The surface that the binder covers on this target is a strand with an exposed backbone, flanked by a nonpolar patch and dotted with acidic side chains. The target is a microcompartment protein of the EutN/CcmL family from Actinomycetes, a family that contributes to the shells of bacterial microcompartments. The binder is an 84-residue minibinder. Structures and outcomes alike are computed: each result below is a predicted change in binding, and none has been measured.

The target sequence is: MRLGKVTGQVVSTAKDPSLAGLTLLVVEPLLPGDPNREPFVAADLVGAGRGEVVLCVMGSAAREAAATRGAVVDCAAVAIADSVIDAGDVVYSK

The starting design, which serves as the first template, is: GKKRRTLTIIFRTRKRRYDLTIPRSLLNSPATAALLAFLYAQDNGDEEAERRLRREIRSPGDSRRLREFLRRIGLPGASITIIN

Backbone model:
Amino acid sequence: MRLGKVTGQVVSTAKDPSLAGLTLLVVEPLLPGDPNREPFVAADLVGAGRGEVVLCVMGSAAREAAATRGAVVDCAAVAIADSVIDAGDVVYSK
Amino acid sequence: GKKRRTLTIIFRTRKRRYDLTIPRSLLNSPATAALLAFLYAQDNGDEEAERRLRREIRSPGDSRRLREFLRRIGLPGASITIIN
């Protein structure tokens, strides 16, 4: 899984039909040790707003939910973090 | 020494809040992703996804890695608790 802060939504109207009805979040990696520092896209299953931290599942796990099953997505936000503590240091608190 | 560091995440899916403590080295494992997807499916009443993910968690093809992860969730180093 990946932890990331929601910075916005994808506003493009060029949609694959399998993405119809999905909200797509732009997410920035939260943790400094994340090997990929680039923003990524996640299907929003939890109604996350800008500034919230989400837990994202990748790959086939992202397509297990009814809303994403059969969709061309490889990442889904399945939970919202209230706090994140890394080795005793609070790195995020709502 | 920063090896074997843990991450603690307080999070909610829809109905429940969870306290997950996990070794950072397990964060990106398929077992962790399956666990989160399972919790989401359970909390949203998605019985089909819950059954499928439960089988995947116990799959013989992933049994060594998945059993080690599942064992660690109930042992020092990795744990998960429902906290409302």

In the starting model, strand 1 of the binder lies along the target strand that runs from V78 to D86. The backbones of binder residues T6, T8, I10 and R12 hydrogen-bond with target A87, I85, D82 and S83, and I80. Binder L7, I9, F11 and L36 pack on nonpolar target residues, among them M1, L3, L55 and V57. Around this core, binder R17 and R24 form salt bridges with target D82 and D86, while binder D46 pairs with target R69. Each mutant below is compared with the template current at that point.

The first mutant combines I to N at position 10, in strand 1, with R to Y at position 24, in a loop. It shows essentially unchanged predicted binding, and the template stays as it was. N10 keeps the backbone hydrogen bonds to target D82 and S83 but loses the packing on D82. Y24 exchanges a salt bridge with D86 for a hydrogen bond and still packs on L31. Probably the polar contact that tyrosine retains helps to offset the lost charge pairing.

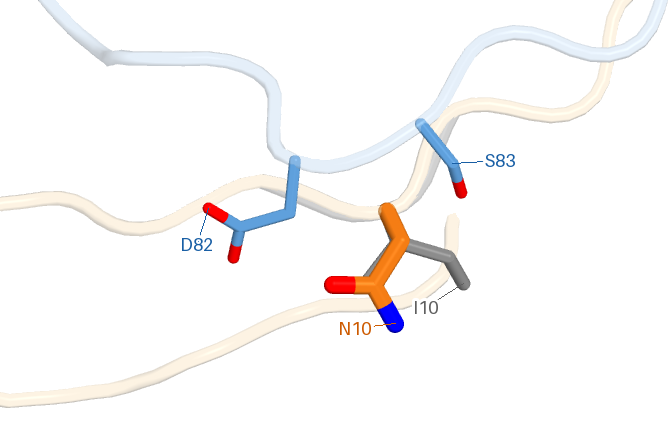
Close-up of I10N beside target D82 and S83, with the old side chain in gray, the new one in orange and the target's residues in blue. These views use one predicted model apiece and draw its polar contacts as dashes; only those that persist from model to model count as bonds in the text.

Next come R to T at position 12, in strand 1, and L to M at position 36, in helix 1. Checked in silico, the pair looks like a wash, and neither substitution is carried forward. T12 gives up the salt bridges with target E52 and D82 but keeps its backbone hydrogen bond with I80. M36 still packs on M1, L55 and V57, and adds V78. Methionine is also nonpolar and similar in size to leucine, which likely explains why this contact survives.

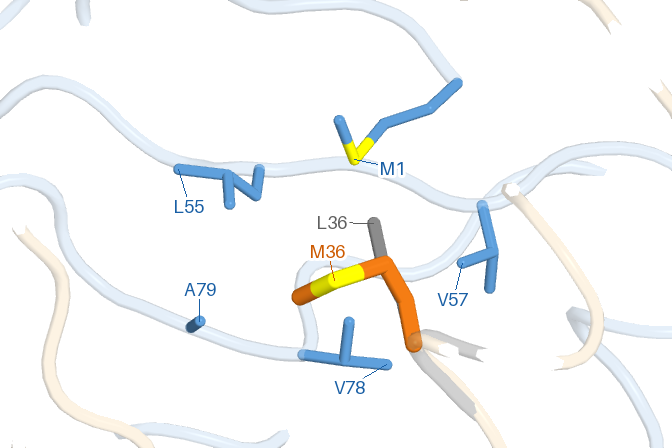
Close-up of L36M against target M1, L55, V57, V78 and A79.

The next mutant carries D to A at position 43, in helix 1, and R to E at position 67, in helix 3. With these substitutions made, binding is predicted to be better, so both enter the template. Neither residue has a steady contact with the target before or after. Elsewhere, binder I9 gains packing on target M1, while D46 loses a hydrogen bond to the backbone of A66 and keeps its salt bridge with R69. These contacts do not account for the gain.

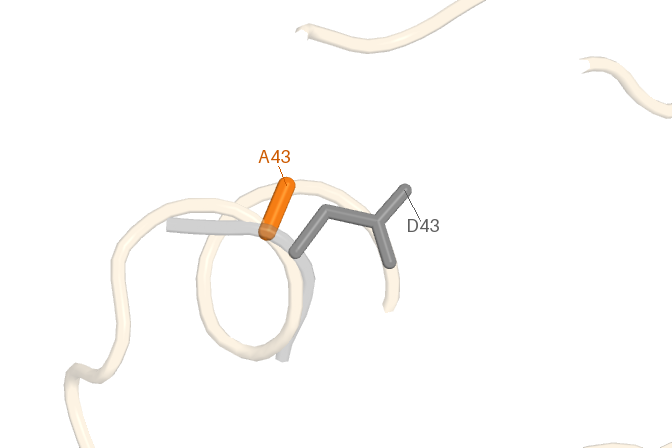
Close-up of D43A, where no target residue is close enough to be drawn.

On this new template, N to I at position 28, in a loop, is paired with L to K at position 53, in helix 2. As modelled, the binder underperforms the template, which is retained. I28 touches target M1 as marginally as N28 does. K53 replaces leucine's packing on E64 with a salt bridge to the same residue. The new charge pair may not repay the lost packing, though the two substitutions are not separated.

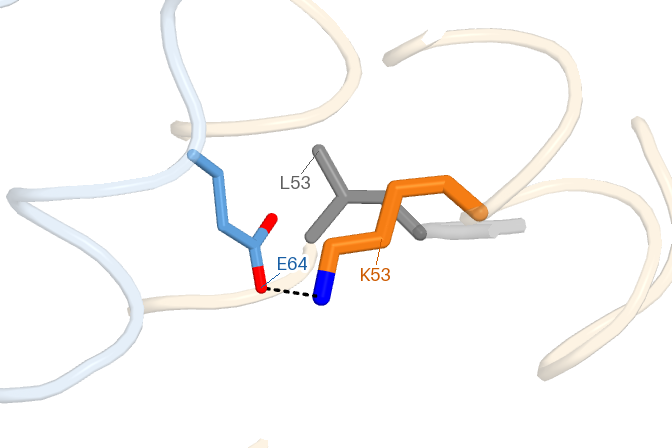
Close-up of L53K facing target E64.

Position 9 in strand 1 then goes from I to L, together with D to T at position 46, in a loop. This mutant shows reduced predicted binding and is set aside. I9 packs on target M1, L3 and L55, whereas L9 keeps only L3 and picks up V84. T46 loses the salt bridge with R69, as expected of an uncharged side chain. Which change costs more cannot be told.

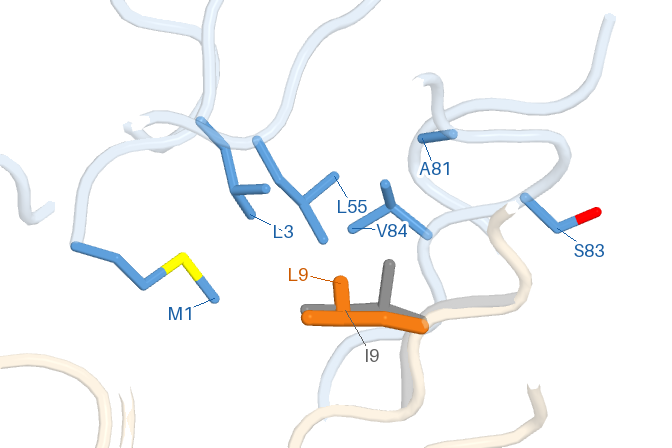
Close-up of I9L among target M1, L3, L55, A81, S83 and V84.

The following mutant has F to I at position 11, in strand 1, and R to L at position 17, in strand 2. Checked in silico, it looks like a downgrade, and the template stands. F11 packs on target L55 and A79, but the smaller I11 reaches only L55. R17 forms a salt bridge with D82, which the uncharged L17 barely meets. Lost aromatic bulk and lost charge pairing are both plausible causes.

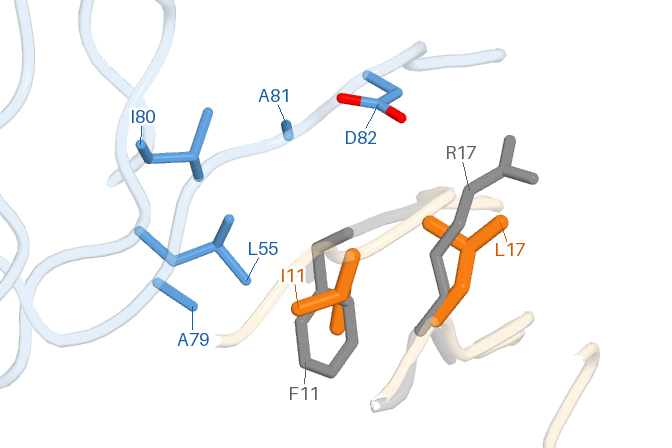
Close-up of F11I and R17L near target L55, A79, I80, A81 and D82.

Two strand 1 residues change next: L to V at position 7 and R to Y at position 12. With both made, binding is predicted to be poorer, and neither is kept. L7 packs on target L31, V84 and D86, while the shorter V7 only grazes them. Y12 retains the backbone hydrogen bond with I80 and packs on I80 and D82, but has no salt bridge with E52 or D82. The weaker packing at position 7 is a likely contributor.

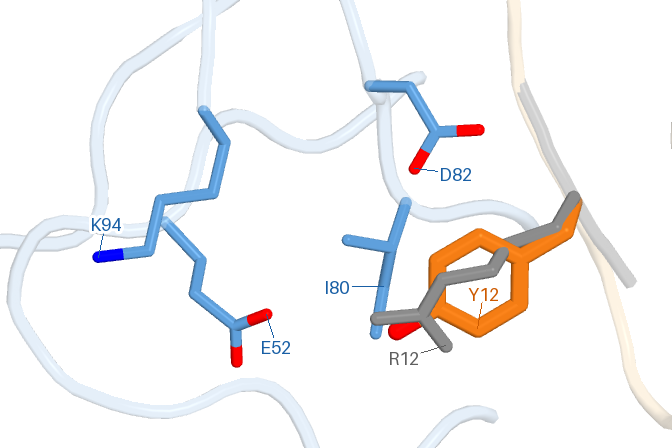
Close-up of R12Y with target E52, I80, D82 and K94.

In the next mutant, T becomes W at position 32, in helix 1, and A becomes V at position 49, in helix 2. The modelled binder falls far short of the template, which remains in place. W32 gains packing on target M1 and L55, where T32 makes only slight contact with M1. However, I9 and L36 lose their packing on M1, and L27 loses its backbone hydrogen bond with that residue. The large tryptophan may crowd out these contacts; V49 loses only marginal ones.

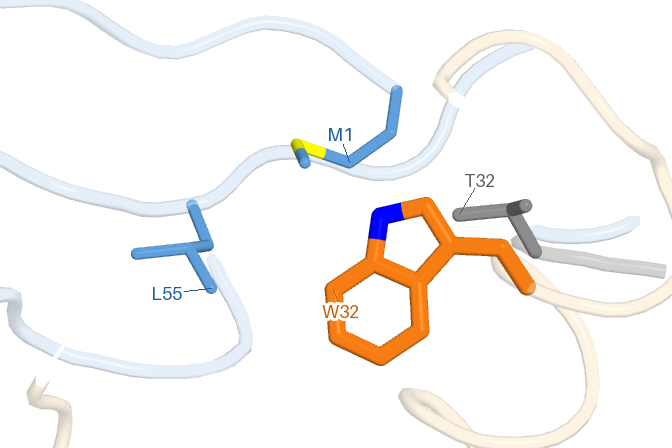
Close-up of T32W against target M1 and L55.

Two loop positions follow, with R to Q at position 5 and R to Y at position 14. The mutant shows reduced predicted binding, and both arginines stay. R5 forms a salt bridge with target D86 and packs on A87; Q5 holds no steady contact. Y14 gains a hydrogen bond to the backbone of L45, where R14 has no contact. Losing a positive charge opposite D86 plausibly outweighs that gain.

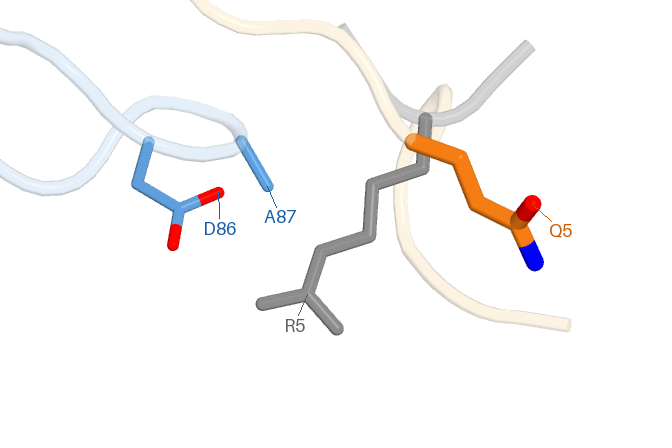
Close-up of R5Q beside target D86 and A87.

R to Q at position 12 is then tried with D to T at position 46. Checked in silico, this pair looks like a downgrade and is not adopted. Q12 keeps the backbone hydrogen bond with target I80 and replaces the salt bridges with a hydrogen bond to D82. T46 again loses the salt bridge with R69. Since glutamine keeps a polar link to D82, the loss at position 46 may matter more, but this mutant cannot settle it.

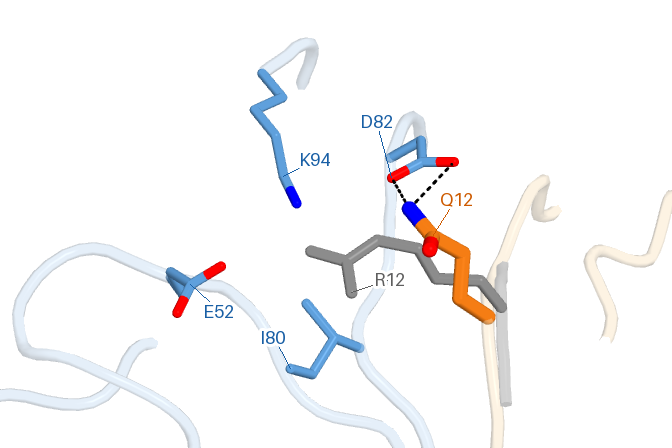
Close-up of R12Q with target E52, I80, D82 and K94.

The next substitutions are R to I at position 24 and L to W at position 36. With them in place, binding is predicted to be poorer, and the template is unchanged. I24 cannot form the salt bridge with target D86. W36 packs on M1 and V57 but no longer on L55, while I9 loses M1 and L55. Tryptophan's bulk may disturb the nonpolar contacts around it.

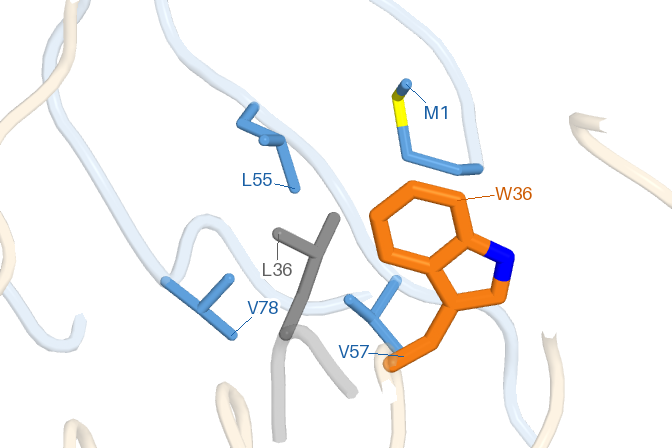
Close-up of L36W among target M1, L55, V57 and V78.

Position 27, in a loop, now changes from L to K, and position 37, in helix 1, from A to V. The binder is predicted to perform like the template, so neither substitution is carried forward. K27 keeps the backbone hydrogen bond with target M1, adds a side-chain hydrogen bond to the M1 backbone and packs on L31. V37 packs on V57 and A61. The losses of R5's salt bridge with D86 and L53's packing on E64 may offset these gains.

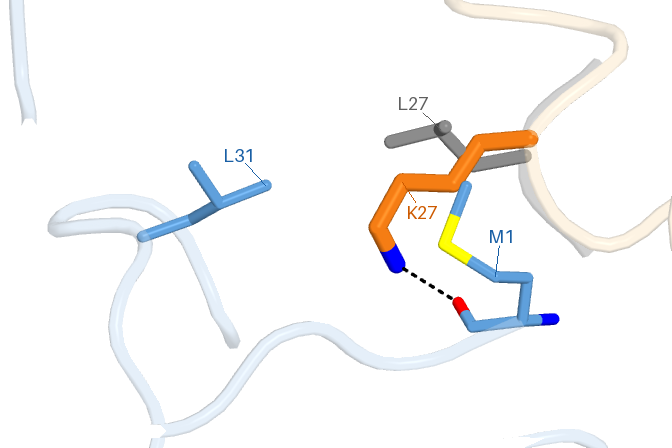
Close-up of L27K near target M1 and L31.

F to L at position 11 is next combined with R to Y at position 17. This mutant shows much reduced predicted binding, and the template holds. Like isoleucine before it, L11 packs on target L55 but not A79. Y17 barely meets D82 and forms no salt bridge. Salt bridges from binder D46 to R69 and from R52 to E64 disappear as well. The missing aromatic ring and arginine charge are likely factors, still unseparated.

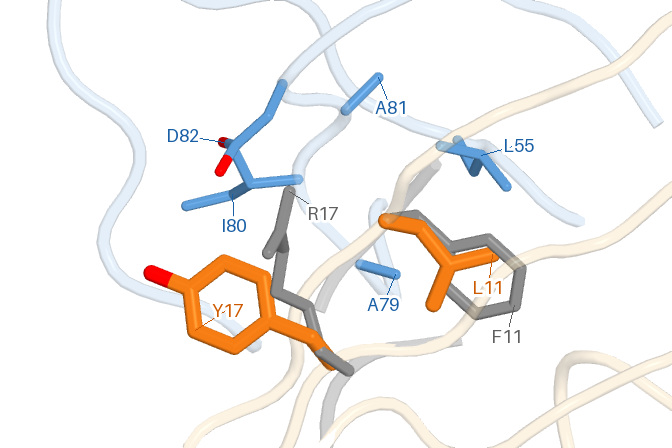
Close-up of F11L and R17Y near target L55, A79, I80, A81 and D82.

Both arginines that face target D82 are then replaced, with R to I at position 12 and R to H at position 17. Checked in silico, the mutant looks like a downgrade, and both arginines remain. I12 keeps the backbone hydrogen bond and packing with I80, but H17 barely touches D82. The binder therefore has no salt bridge to this acidic residue from either position, a probable reason for the result.

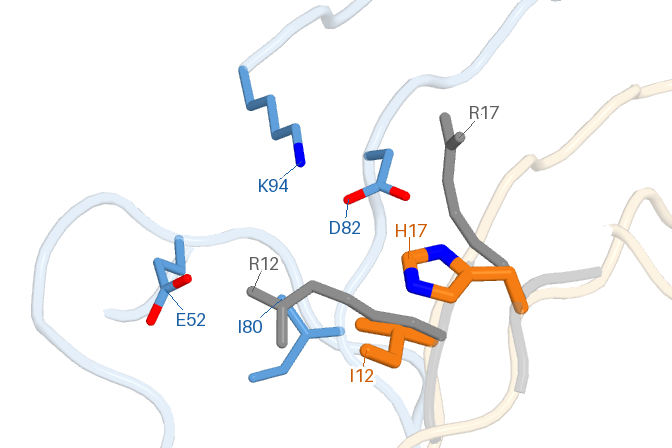
Close-up of R12I and R17H with target E52, I80, D82 and K94.

The same two positions are cut back further, with R to A at position 12 and R to G at position 17. The modelled binder underperforms the template, which carries on. A12 retains only its backbone hydrogen bond with target I80, and G17 has no steady contact. Again both charged partners of D82 are gone, which fits the poorer prediction without dividing the cost between them.

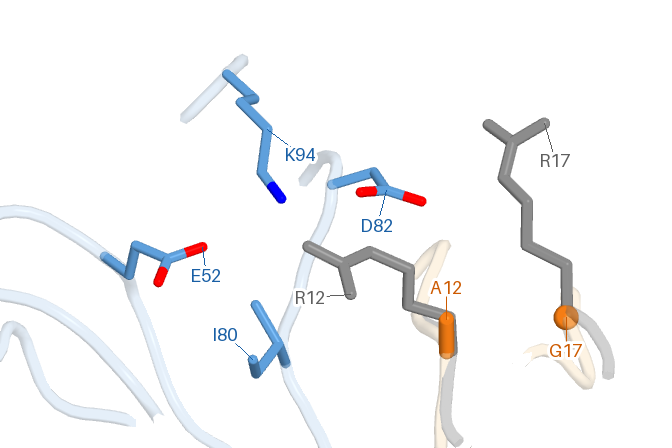
Close-up of R12A and R17G with target E52, I80, D82 and K94.

R to Q at position 12 returns, now with A to M at position 33, in helix 1. With both made, binding is predicted to be better, and both join the template. Q12 exchanges its salt bridges with target E52 and D82 for a hydrogen bond to D82, keeping the backbone hydrogen bond with I80. M33 packs on V57, as A33 does, and also on M58. The longer nonpolar side chain is a plausible source of the gain, though the pair is not separated.

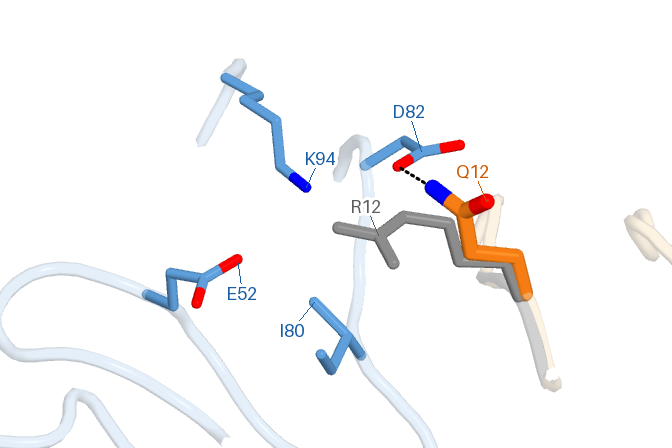
Close-up of R12Q in its pairing with A33M, showing target E52, I80, D82 and K94.

On this updated template, L to R at position 7 accompanies D to N at position 46. The mutant shows much reduced predicted binding and is rejected. The modelled binder settles in a different pose, and neither R7 nor N46 keeps a steady contact. Placing a charge where leucine packs on target L31 and V84 probably disfavors the original arrangement, but N46 also removes the charge that pairs with R69.

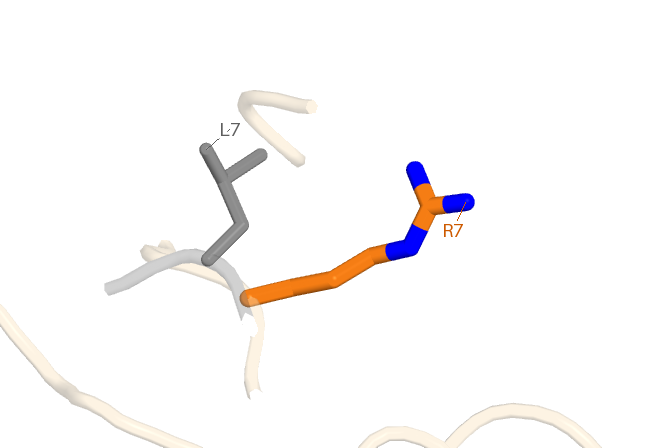
Close-up of L7R with the old binder laid onto the new pose, where no target residue is close enough to be drawn.

The best design therefore carries D43A, R67E, R12Q and A33M, and is predicted to bind far better than the starting design. Its sequence is: GKKRRTLTIIFQTRKRRYDLTIPRSLLNSPATMALLAFLYAQANGDEEAERRLRREIRSPGDSRRLEEFLRRIGLPGASITIIN

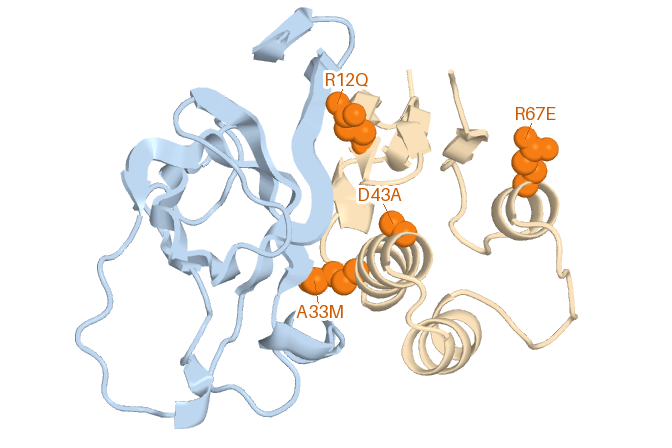
The whole final complex, with the target in pale blue, the binder in pale orange and the side chains that differ from the start as orange spheres.

Taken together, the predictions favor a binder strand that pairs with the target's backbone from I80 to A87 and presents nonpolar side chains at positions 7, 9 and 11. Leucine, isoleucine and phenylalanine are the best choices tried there, although every alternative comes with a second substitution. Helix 1 should add nonpolar packing on M1, L55 and V57: leucine or methionine suits position 36, and methionine at 33 extends the contact to M58. Tryptophan at 32 or 36 is best avoided.

Around this core, charge should complement the target. Arginine at position 17 faces D82, and arginine at 5 faces D86; position 24 also faces D86, where tyrosine appears tolerable. Aspartate at 46 pairs with R69, and every mutant lacking it is predicted to be worse, always with another change present. Position 12 is more permissive, since glutamine can replace arginine while keeping a polar link to D82. Leucine at 53 looks preferable to lysine, with the same doubt about paired changes. Finally, the gain from D43A and R67E shows that substitutions away from the interface can also shift the prediction, for reasons the contacts leave open.